The site on this Cryptophyceae chaperone DnaJ C-terminal domain-containing protein poses a mixed chemical problem: a binder must accommodate lysines and aromatic rings along β-strands, beside a loop of histidine and proline.

Target: MGGRSHGRFGHRRRQASPPEPVEQKFYCTLEELFRGCQKKFKILSSRIVTIDVKPGWKAGTKVSFNEQGQTIKFVLCEHPHKWFVRDGDDLRWKCKLTRQQAKKGVQLTIPMLDGTEVKWSTKGEQVYHGSCIAIASHGMPIKGGPARGNLIIEFALTD

Starting 76-residue minibinder: MEALIKFIELVKENFEKDLEPHKQASKIYDFIYEILRKNKEELEEFAEFLLENFDKISNFEKAKKLYEEFKKLKSQ

This is the structural model for those sequences.
């Protein structure tokens, strides 16, 4: 019966046309994105696939696997971090303080994603609301190279 | 934010070690992060509730039910 078009699905013959990709989110911490990591998932066929997350990968990165004509896309998402907010290749760190603390001076010790510490203190200047300090090469790894973005310290007065 | 981070770590430990339940973890993350975008203060209170009731969270639907219970308790 020619023209049995099956509307969309009456003819039931397969054209090797792939079904729409299945998208599935996976989440990484900033530590994992800093260092790189491996994520293993069991897909519908019970196969285990491995995603080799490279340092500097960002939210929205997609990794695709084909299985018997089906495309499965894993989409990277980022967890919030205890104190860092990622801004592209930069890490932002909000320092909340009172006016009294700002007047007395500020001494910070920031635990970084690589396990080291960054120490920073005022140099006699008064810190005010909304001021920022950039510390070069202390952000996230930049994909494709050895460079890193910056650490941005942002000050916020609470009173 | 401390309670939220603790909850995330528990979900990672209990769901992401099992290769199969990763879909549930992702749905839970999407759900709580959407609440965070809309009402940070509410999420911080809800995160404490999630921690207290973590043993009841076997999947995403259970987490959603806990949110409805949390909302009822808040409205009293």
């Amino acid at each position: 019966m020619g023209g049995r078009s099956h509307g969309r699905f009456g003819h039931r013959r397969r054209q090797a046309s792939p079904p729409e990709p299945v998208e599935q989110k996976f989440y990484c911490t900033l530590e994992e994105l800093f260092r790189g990591c491996q994520k293993k998932f069991k897909i519908l066929s019970s196969r285990i696939v491995t995603i080799d997350v490279k340092p500097g990968w960002k939210a929205g990165t997609k990794v695709s696997f084909n299985e018997q004509g089906q495309t499965i896309k894993f989409v990277l998402c980022e967890h919030p971090h205890k104190w860092f907010v990622r801004d592209g290749d930069d890490l932002r760190w909000k320092c909340k303080l009172t006016r009294q603390q700002a007047k007395k001076g500020v001494q910070l010790t920031i635990p970084m994603l690589d396990g080291t510490e960054v120490k920073w203190s005022t140099k006699g200047e008064q810190v005010y609301h909304g001021s920022c300090i950039a510390i070069a090469s202390h952000g996230m790894p930049i994909k494709g190279g050895p460079a890193r973005g910056n650490l941005i310290i942002e000050f916020a007065l609470t009173d | 934010m401390e309670a939220l981070i603790k909850f995330i770590e528990l979900v990672k430990e209990n769901f992401e070690k099992d290769l199969e339940p990763h879909k549930q973890a992702s749905k839970i993350y999407d759900f709580i992060y959407e609440i965070l975008r809309k009402n940070k203060e509410e999420l911080e209170e809800f995160a404490e509730f999630l921690l207290e009731n973590f043993d009841k969270i076997s999947n995403f639907e259970k987490a959603k039910k806990l949110y409805e219970e949390f909302k009822k308790l808040k409205s009293q």

All structures are predictions, and every binding outcome is inferred from them without measurement. Each design modifies the parent, the best binder so far.

## Design 1: Ser26Gln

Ser26, in the binder's second helix, hydrogen-bonds to the backbone of target Lys25. Glutamine gives a large predicted gain and is kept. It bonds to the backbone of target Tyr27 and rests against Phe41, probably benefiting from its longer reach. Binder Glu20 also gains a salt bridge to target Lys42.

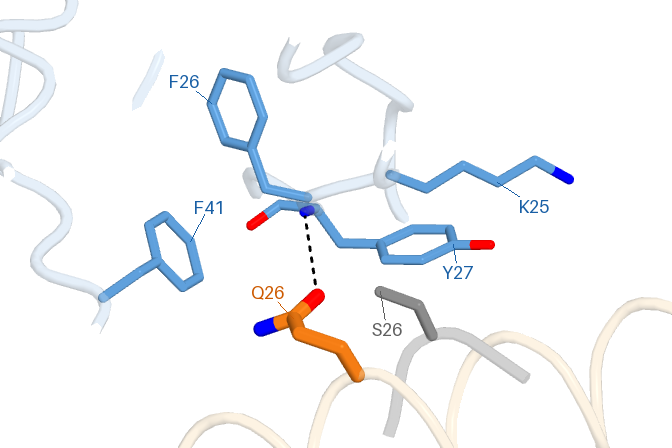
Ser26Gln, with the old side chain gray, the new one orange, and target Lys25, Phe26, Tyr27 and Phe41 blue. Throughout, dashed lines are the polar contacts of just the one model drawn; some don't hold up in repeat predictions, and the text doesn't count them.

## Design 2: Ile5Val, Leu19Pro

Ile5, in the first helix, contacts target Pro80 and His81, while Leu19 meets target Lys40 and Ile48. Computed binding falls sharply, and the parent stays. No reliable complex is predicted, so contacts cannot explain the loss or assign it to either substitution.

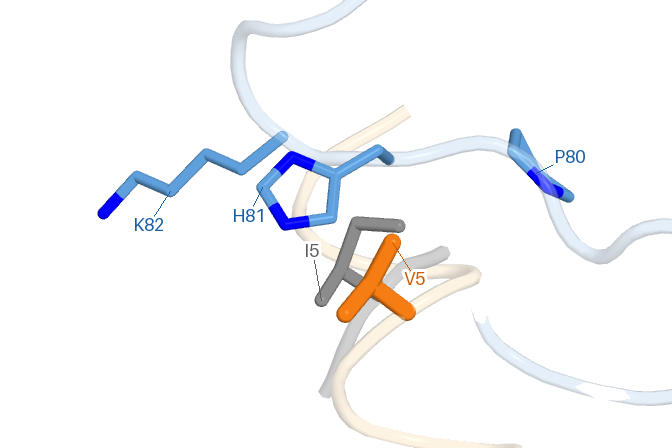
Ile5Val overlaid on the parent's pose, near target Pro80, His81 and Lys82.

## Design 3: Glu2Leu, Tyr29Glu, Asp30Glu, Tyr33Trp

Glu2 grazes target Lys82, Asp30 hydrogen-bonds to target Tyr27, and both binder tyrosines lie against target Tyr27 and His79. The design scores far below the parent and is dropped. Its placement is uncertain, perhaps because three neighbors of target Tyr27 change together.

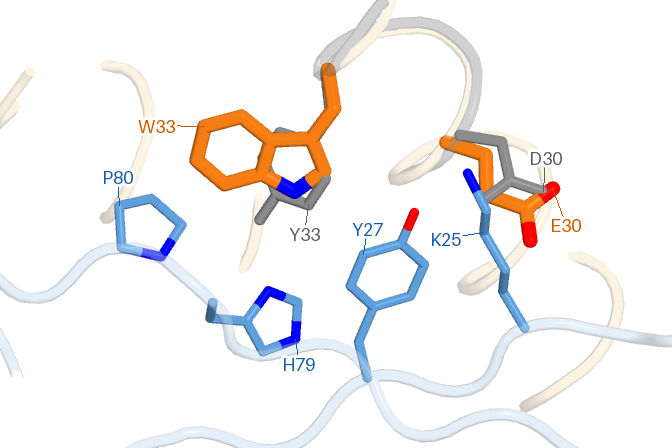
Tyr33Trp and Asp30Glu overlaid on the parent's pose, near target Lys25, Tyr27, His79 and Pro80.

## Design 4: Glu20Asn, Pro21Lys

Glu20 pairs with target Lys42, whereas binder Pro21 has no lasting contact. Computed binding goes up, and both substitutions are carried forward. Asn20 hydrogen-bonds to target Lys42, and binder Lys21 stays free. Binder His22 gains a bond to the Lys42 backbone, which may outweigh Gln26 leaving target Phe41.

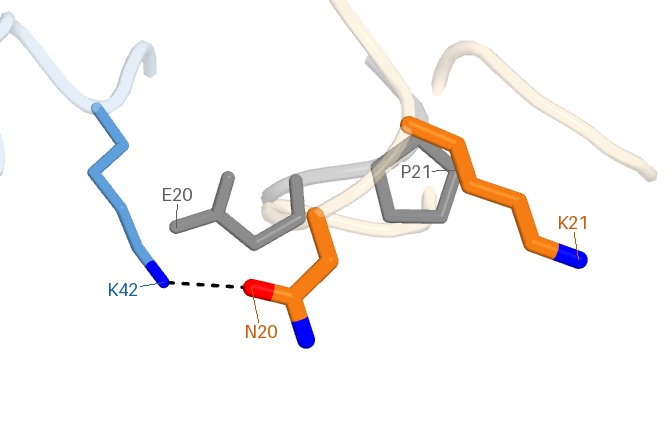
Glu20Asn and Pro21Lys with target Lys42.

## Design 5: Ile8Tyr

Ile8 sits against target His79 and Pro80. Tyrosine brings a large predicted loss and is discarded. It touches the same residues, so the cause is unclear, though its ring may be too bulky here.

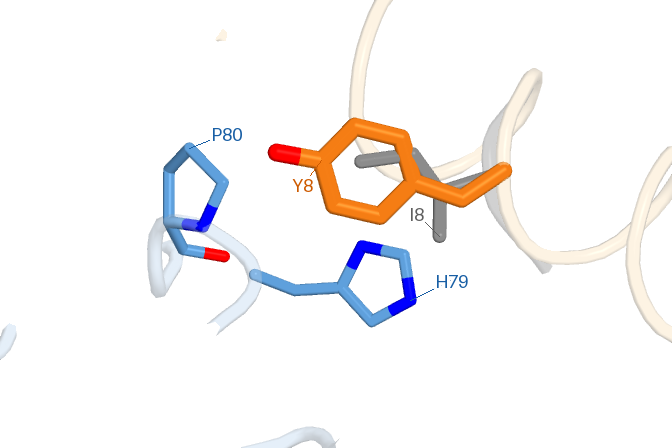
Ile8Tyr with target His79 and Pro80.

## Design 6: Ile8Val

The same isoleucine, beside target His79 and Pro80, is shortened. The design scores about level with the parent, which stays. Val8 only brushes His79, and binder Ile5 loses target His81, suggesting that some loop packing is dispensable.

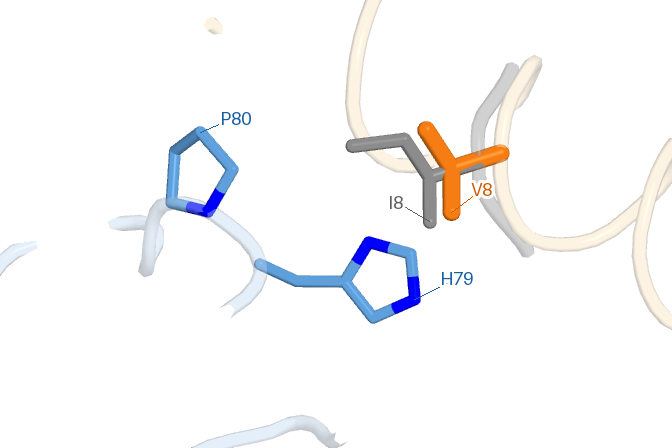
Ile8Val with target His79 and Pro80.

## Design 7: Ile5Val, Tyr33Ala

Ile5 contacts target His81 and Lys82. Binder Tyr33 covers target Tyr27, His79 and Pro80, hydrogen-bonding to the histidine. Computed binding is essentially unchanged, and neither substitution is kept. Val5 retains its contacts, but Ala33 merely grazes target Tyr27. New packing, of binder Met1 on target Pro80 and binder Gln26 on target Phe41, may compensate.

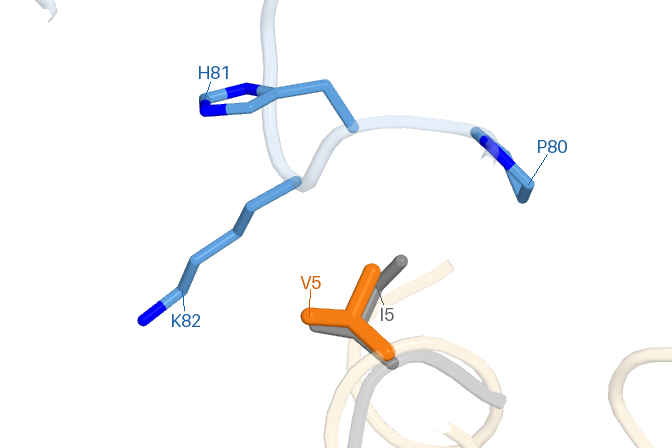
Ile5Val with target Pro80, His81 and Lys82.

## Design 8: Leu4Gln

Leu4 lightly touches target Pro80. Glutamine is expected to reduce affinity greatly, so leucine stays. The light touch persists, and small contact shifts elsewhere do not explain the loss. A polar residue might disturb the first helix's own packing.

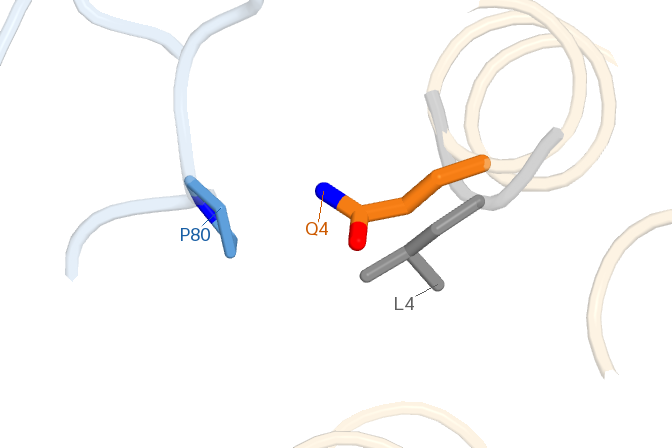
Leu4Gln with target Pro80.

## Design 9: Tyr33Ile

Tyr33 spans target Tyr27, His79 and Pro80. Isoleucine scores far below the parent and is dropped. It keeps Tyr27 and Pro80 but loses His79, including the hydrogen bond. Because alanine also loses that bond in design 7 without net cost, isoleucine's β-branched shape may be the difficulty.

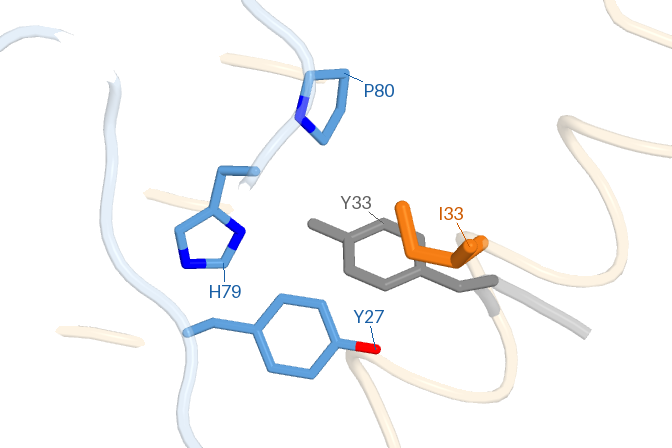
Tyr33Ile with target Tyr27, His79 and Pro80.

## Design 10: Ile5Glu

Ile5 rests on target His81 and Lys82. Computed binding goes down, and the parent stands. Glu5 only skims Lys82 despite their opposite charges. Binder Ile8 loses the loop and binder Lys12 loses its salt bridge to target Glu32, suggesting that the first helix shifts.

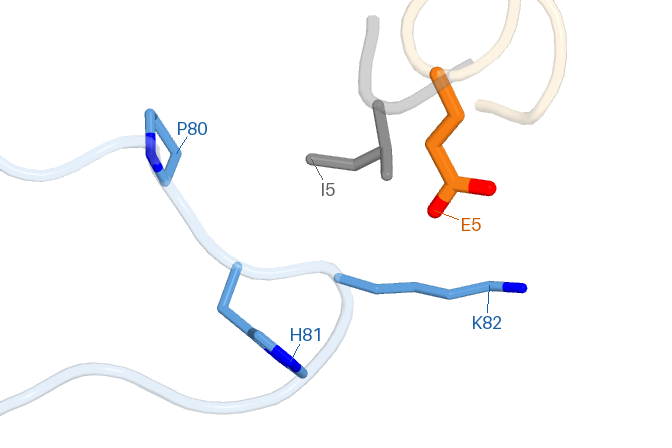
Ile5Glu with target Pro80, His81 and Lys82.

## Design 11: Ile8Val, Leu19Pro, His22Gln, Leu36Arg

Ile8 meets target His79 and Pro80, and Leu19 meets target Lys40, Lys42 and Ile48. Binder His22 touches target Phe41 and bonds to the Lys42 backbone, while binder Leu36 has no stable partner. The combination yields a predicted gain and becomes the parent.

Pro19 lies against target Lys40, Phe41 and Ile48, and its backbone hydrogen-bonds to that of Lys42. Binder Gln22 bonds to the backbone of target Lys40. At the loop, Val8 retains target His79 and Arg36 reaches target Pro80. Backbone pairing along the strand plausibly helps, although no substitution can take sole credit. Proline at 19, part of the loss in design 2, is evidently acceptable in this setting.

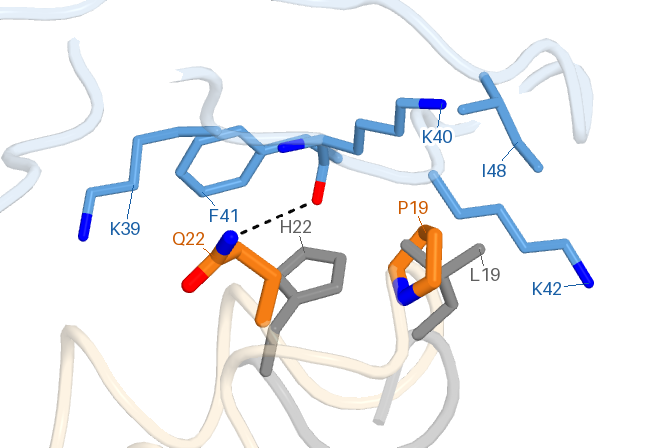
Leu19Pro and His22Gln with target Lys39, Lys40, Phe41, Lys42 and Ile48.

## Design 12: Gln26Glu

Gln26 contacts target Phe26 and Phe41 and bonds to the Tyr27 backbone. Glutamate is expected to reduce affinity and is not adopted. Those contacts survive, so the cost may come from partly burying a charge beside aromatic rings. Binder Gln22 and Lys23 also lose packing on target Lys40 and Phe41, respectively.

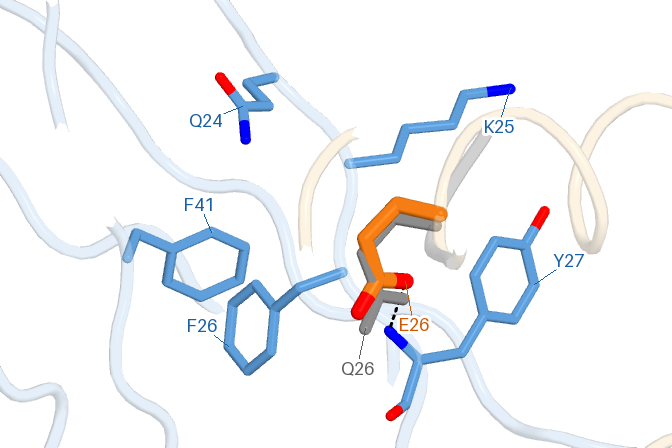
Gln26Glu with target Phe26, Tyr27, Phe41 and neighbors.

## Design 13: Ile5Phe, Asp30Tyr

Ile5 touches target Lys82, while Asp30 forms a salt bridge with target Lys25 and a hydrogen bond with Tyr27. A large predicted loss leaves the parent in place. No dependable pose emerges, and either the missing carboxylate or the added bulk could be responsible.

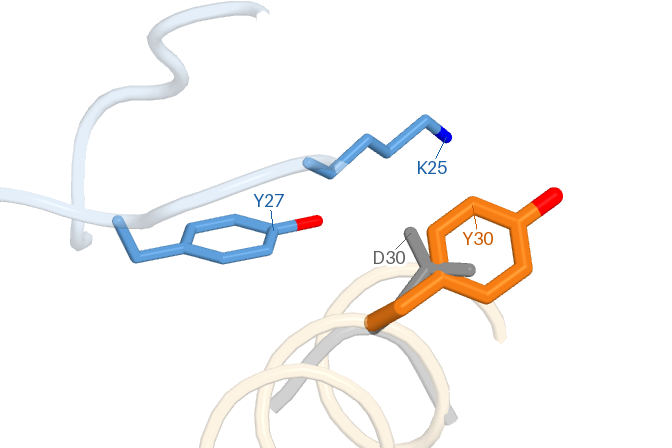
Asp30Tyr overlaid on the parent's pose, near target Lys25 and Tyr27.

## Design 14: Glu2Arg, Gln26Arg, Asp30Asn, Tyr33Leu

Glu2 and Asp30 pair with target Lys82 and Lys25, respectively, and binder Gln26 and Tyr33 both engage target Tyr27. Computed binding drops steeply, and the set is discarded. The binder cannot be placed with confidence. Removing two acids while adding two arginines probably suits this lysine-rich surface poorly.

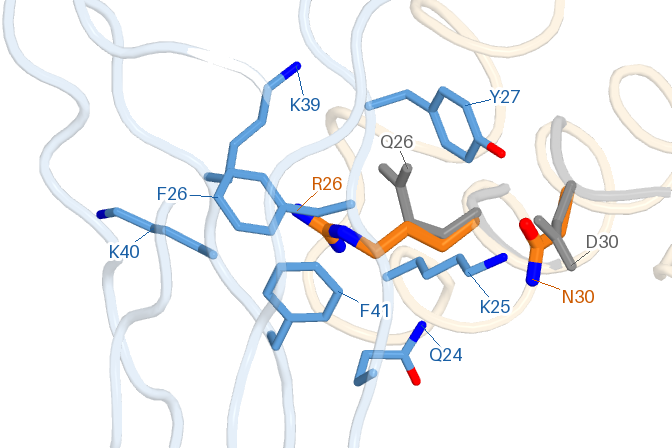
Gln26Arg and Asp30Asn overlaid on the parent's pose, near target Lys25, Phe26, Tyr27 and Phe41.

## Design 15: Lys12Tyr

Lys12 forms a salt bridge with target Glu32, close to the like charge of target Lys39. Tyrosine scores far below the parent and is not kept. It finds no steady partner, and binder Pro19 loses its backbone bond to target Lys42. The salt bridge may therefore help position both helices.

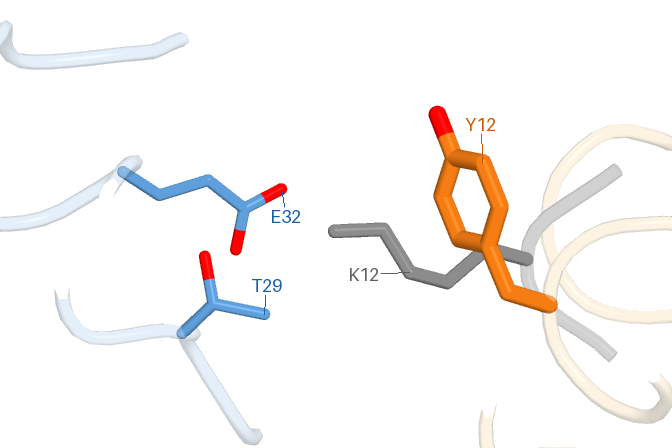
Lys12Tyr with target Thr29 and Glu32.

## Design 16: Ile5Glu, Pro19Tyr, Gln22Trp, Gln26Glu

Ile5 contacts target Lys82, while binder Pro19, Gln22 and Gln26 bond to the target backbone at Lys42, Lys40 and Tyr27, respectively. The predicted loss is large, and the parent stays. Tyr19 loses its backbone bond, while Trp22 bonds to target Lys42 instead of Lys40 and spreads over Gln24, Phe41 and Phe74. That broader packing apparently cannot offset the other changes, including two glutamates that each lower computed binding alone.

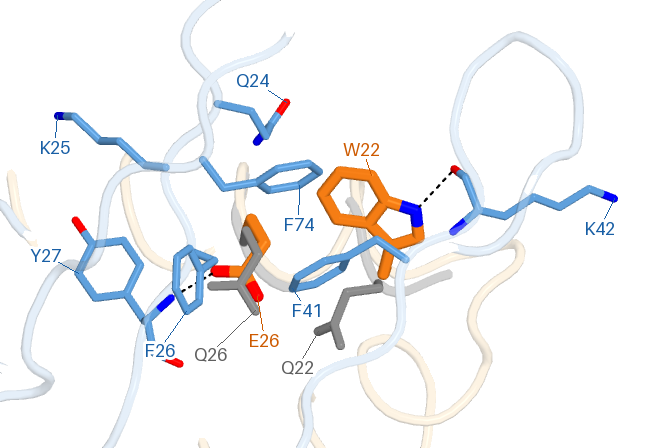
Gln22Trp and Gln26Glu with target Gln24, Phe26, Tyr27, Phe41, Lys42 and Phe74.

## What the predictions favor

Design 11 is the best overall and scores far above the start. It carries Ile8Val, Leu19Pro, Glu20Asn, Pro21Lys, His22Gln, Ser26Gln and Leu36Arg.

Final sequence: MEALIKFVELVKENFEKDPNKQKQAQKIYDFIYEIRRKNKEELEEFAEFLLENFDKISNFEKAKKLYEEFKKLKSQ

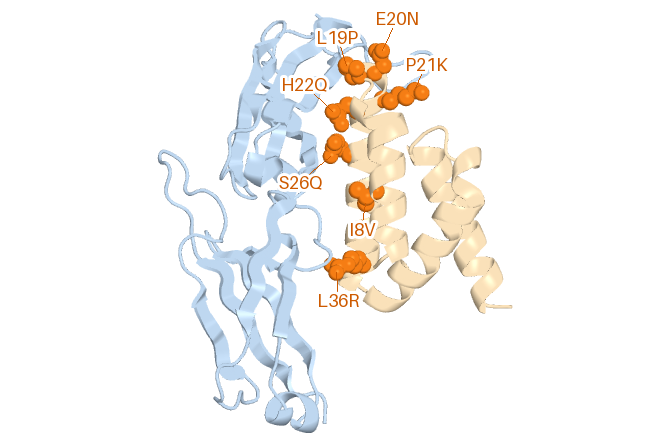
The final complex, with the target pale blue, the binder pale orange, and side chains that differ from the start as orange spheres.

The predictions favor a binder that hydrogen-bonds to the target's strand backbone while packing around its Phe41. Neutral glutamine at binder position 26 has the clearest support, whereas Pro19, Asn20 and Gln22 are supported only in combinations. Charge pairing also appears useful, especially binder Lys12 with target Glu32, and probably binder Asp30 with target Lys25, although Asp30 is never changed alone.

Near the target's His79 loop, the models prefer modest aliphatic side chains on the binder: leucine at 4, and isoleucine or valine at 5 and 8. Binder Tyr29 and Tyr33 cover target Tyr27 and His79, though alanine at 33 is tolerated alongside Ile5Val. The predictions argue against glutamate at 5 or 26, glutamine at 4, tyrosine at 8 or 12, and isoleucine at 33.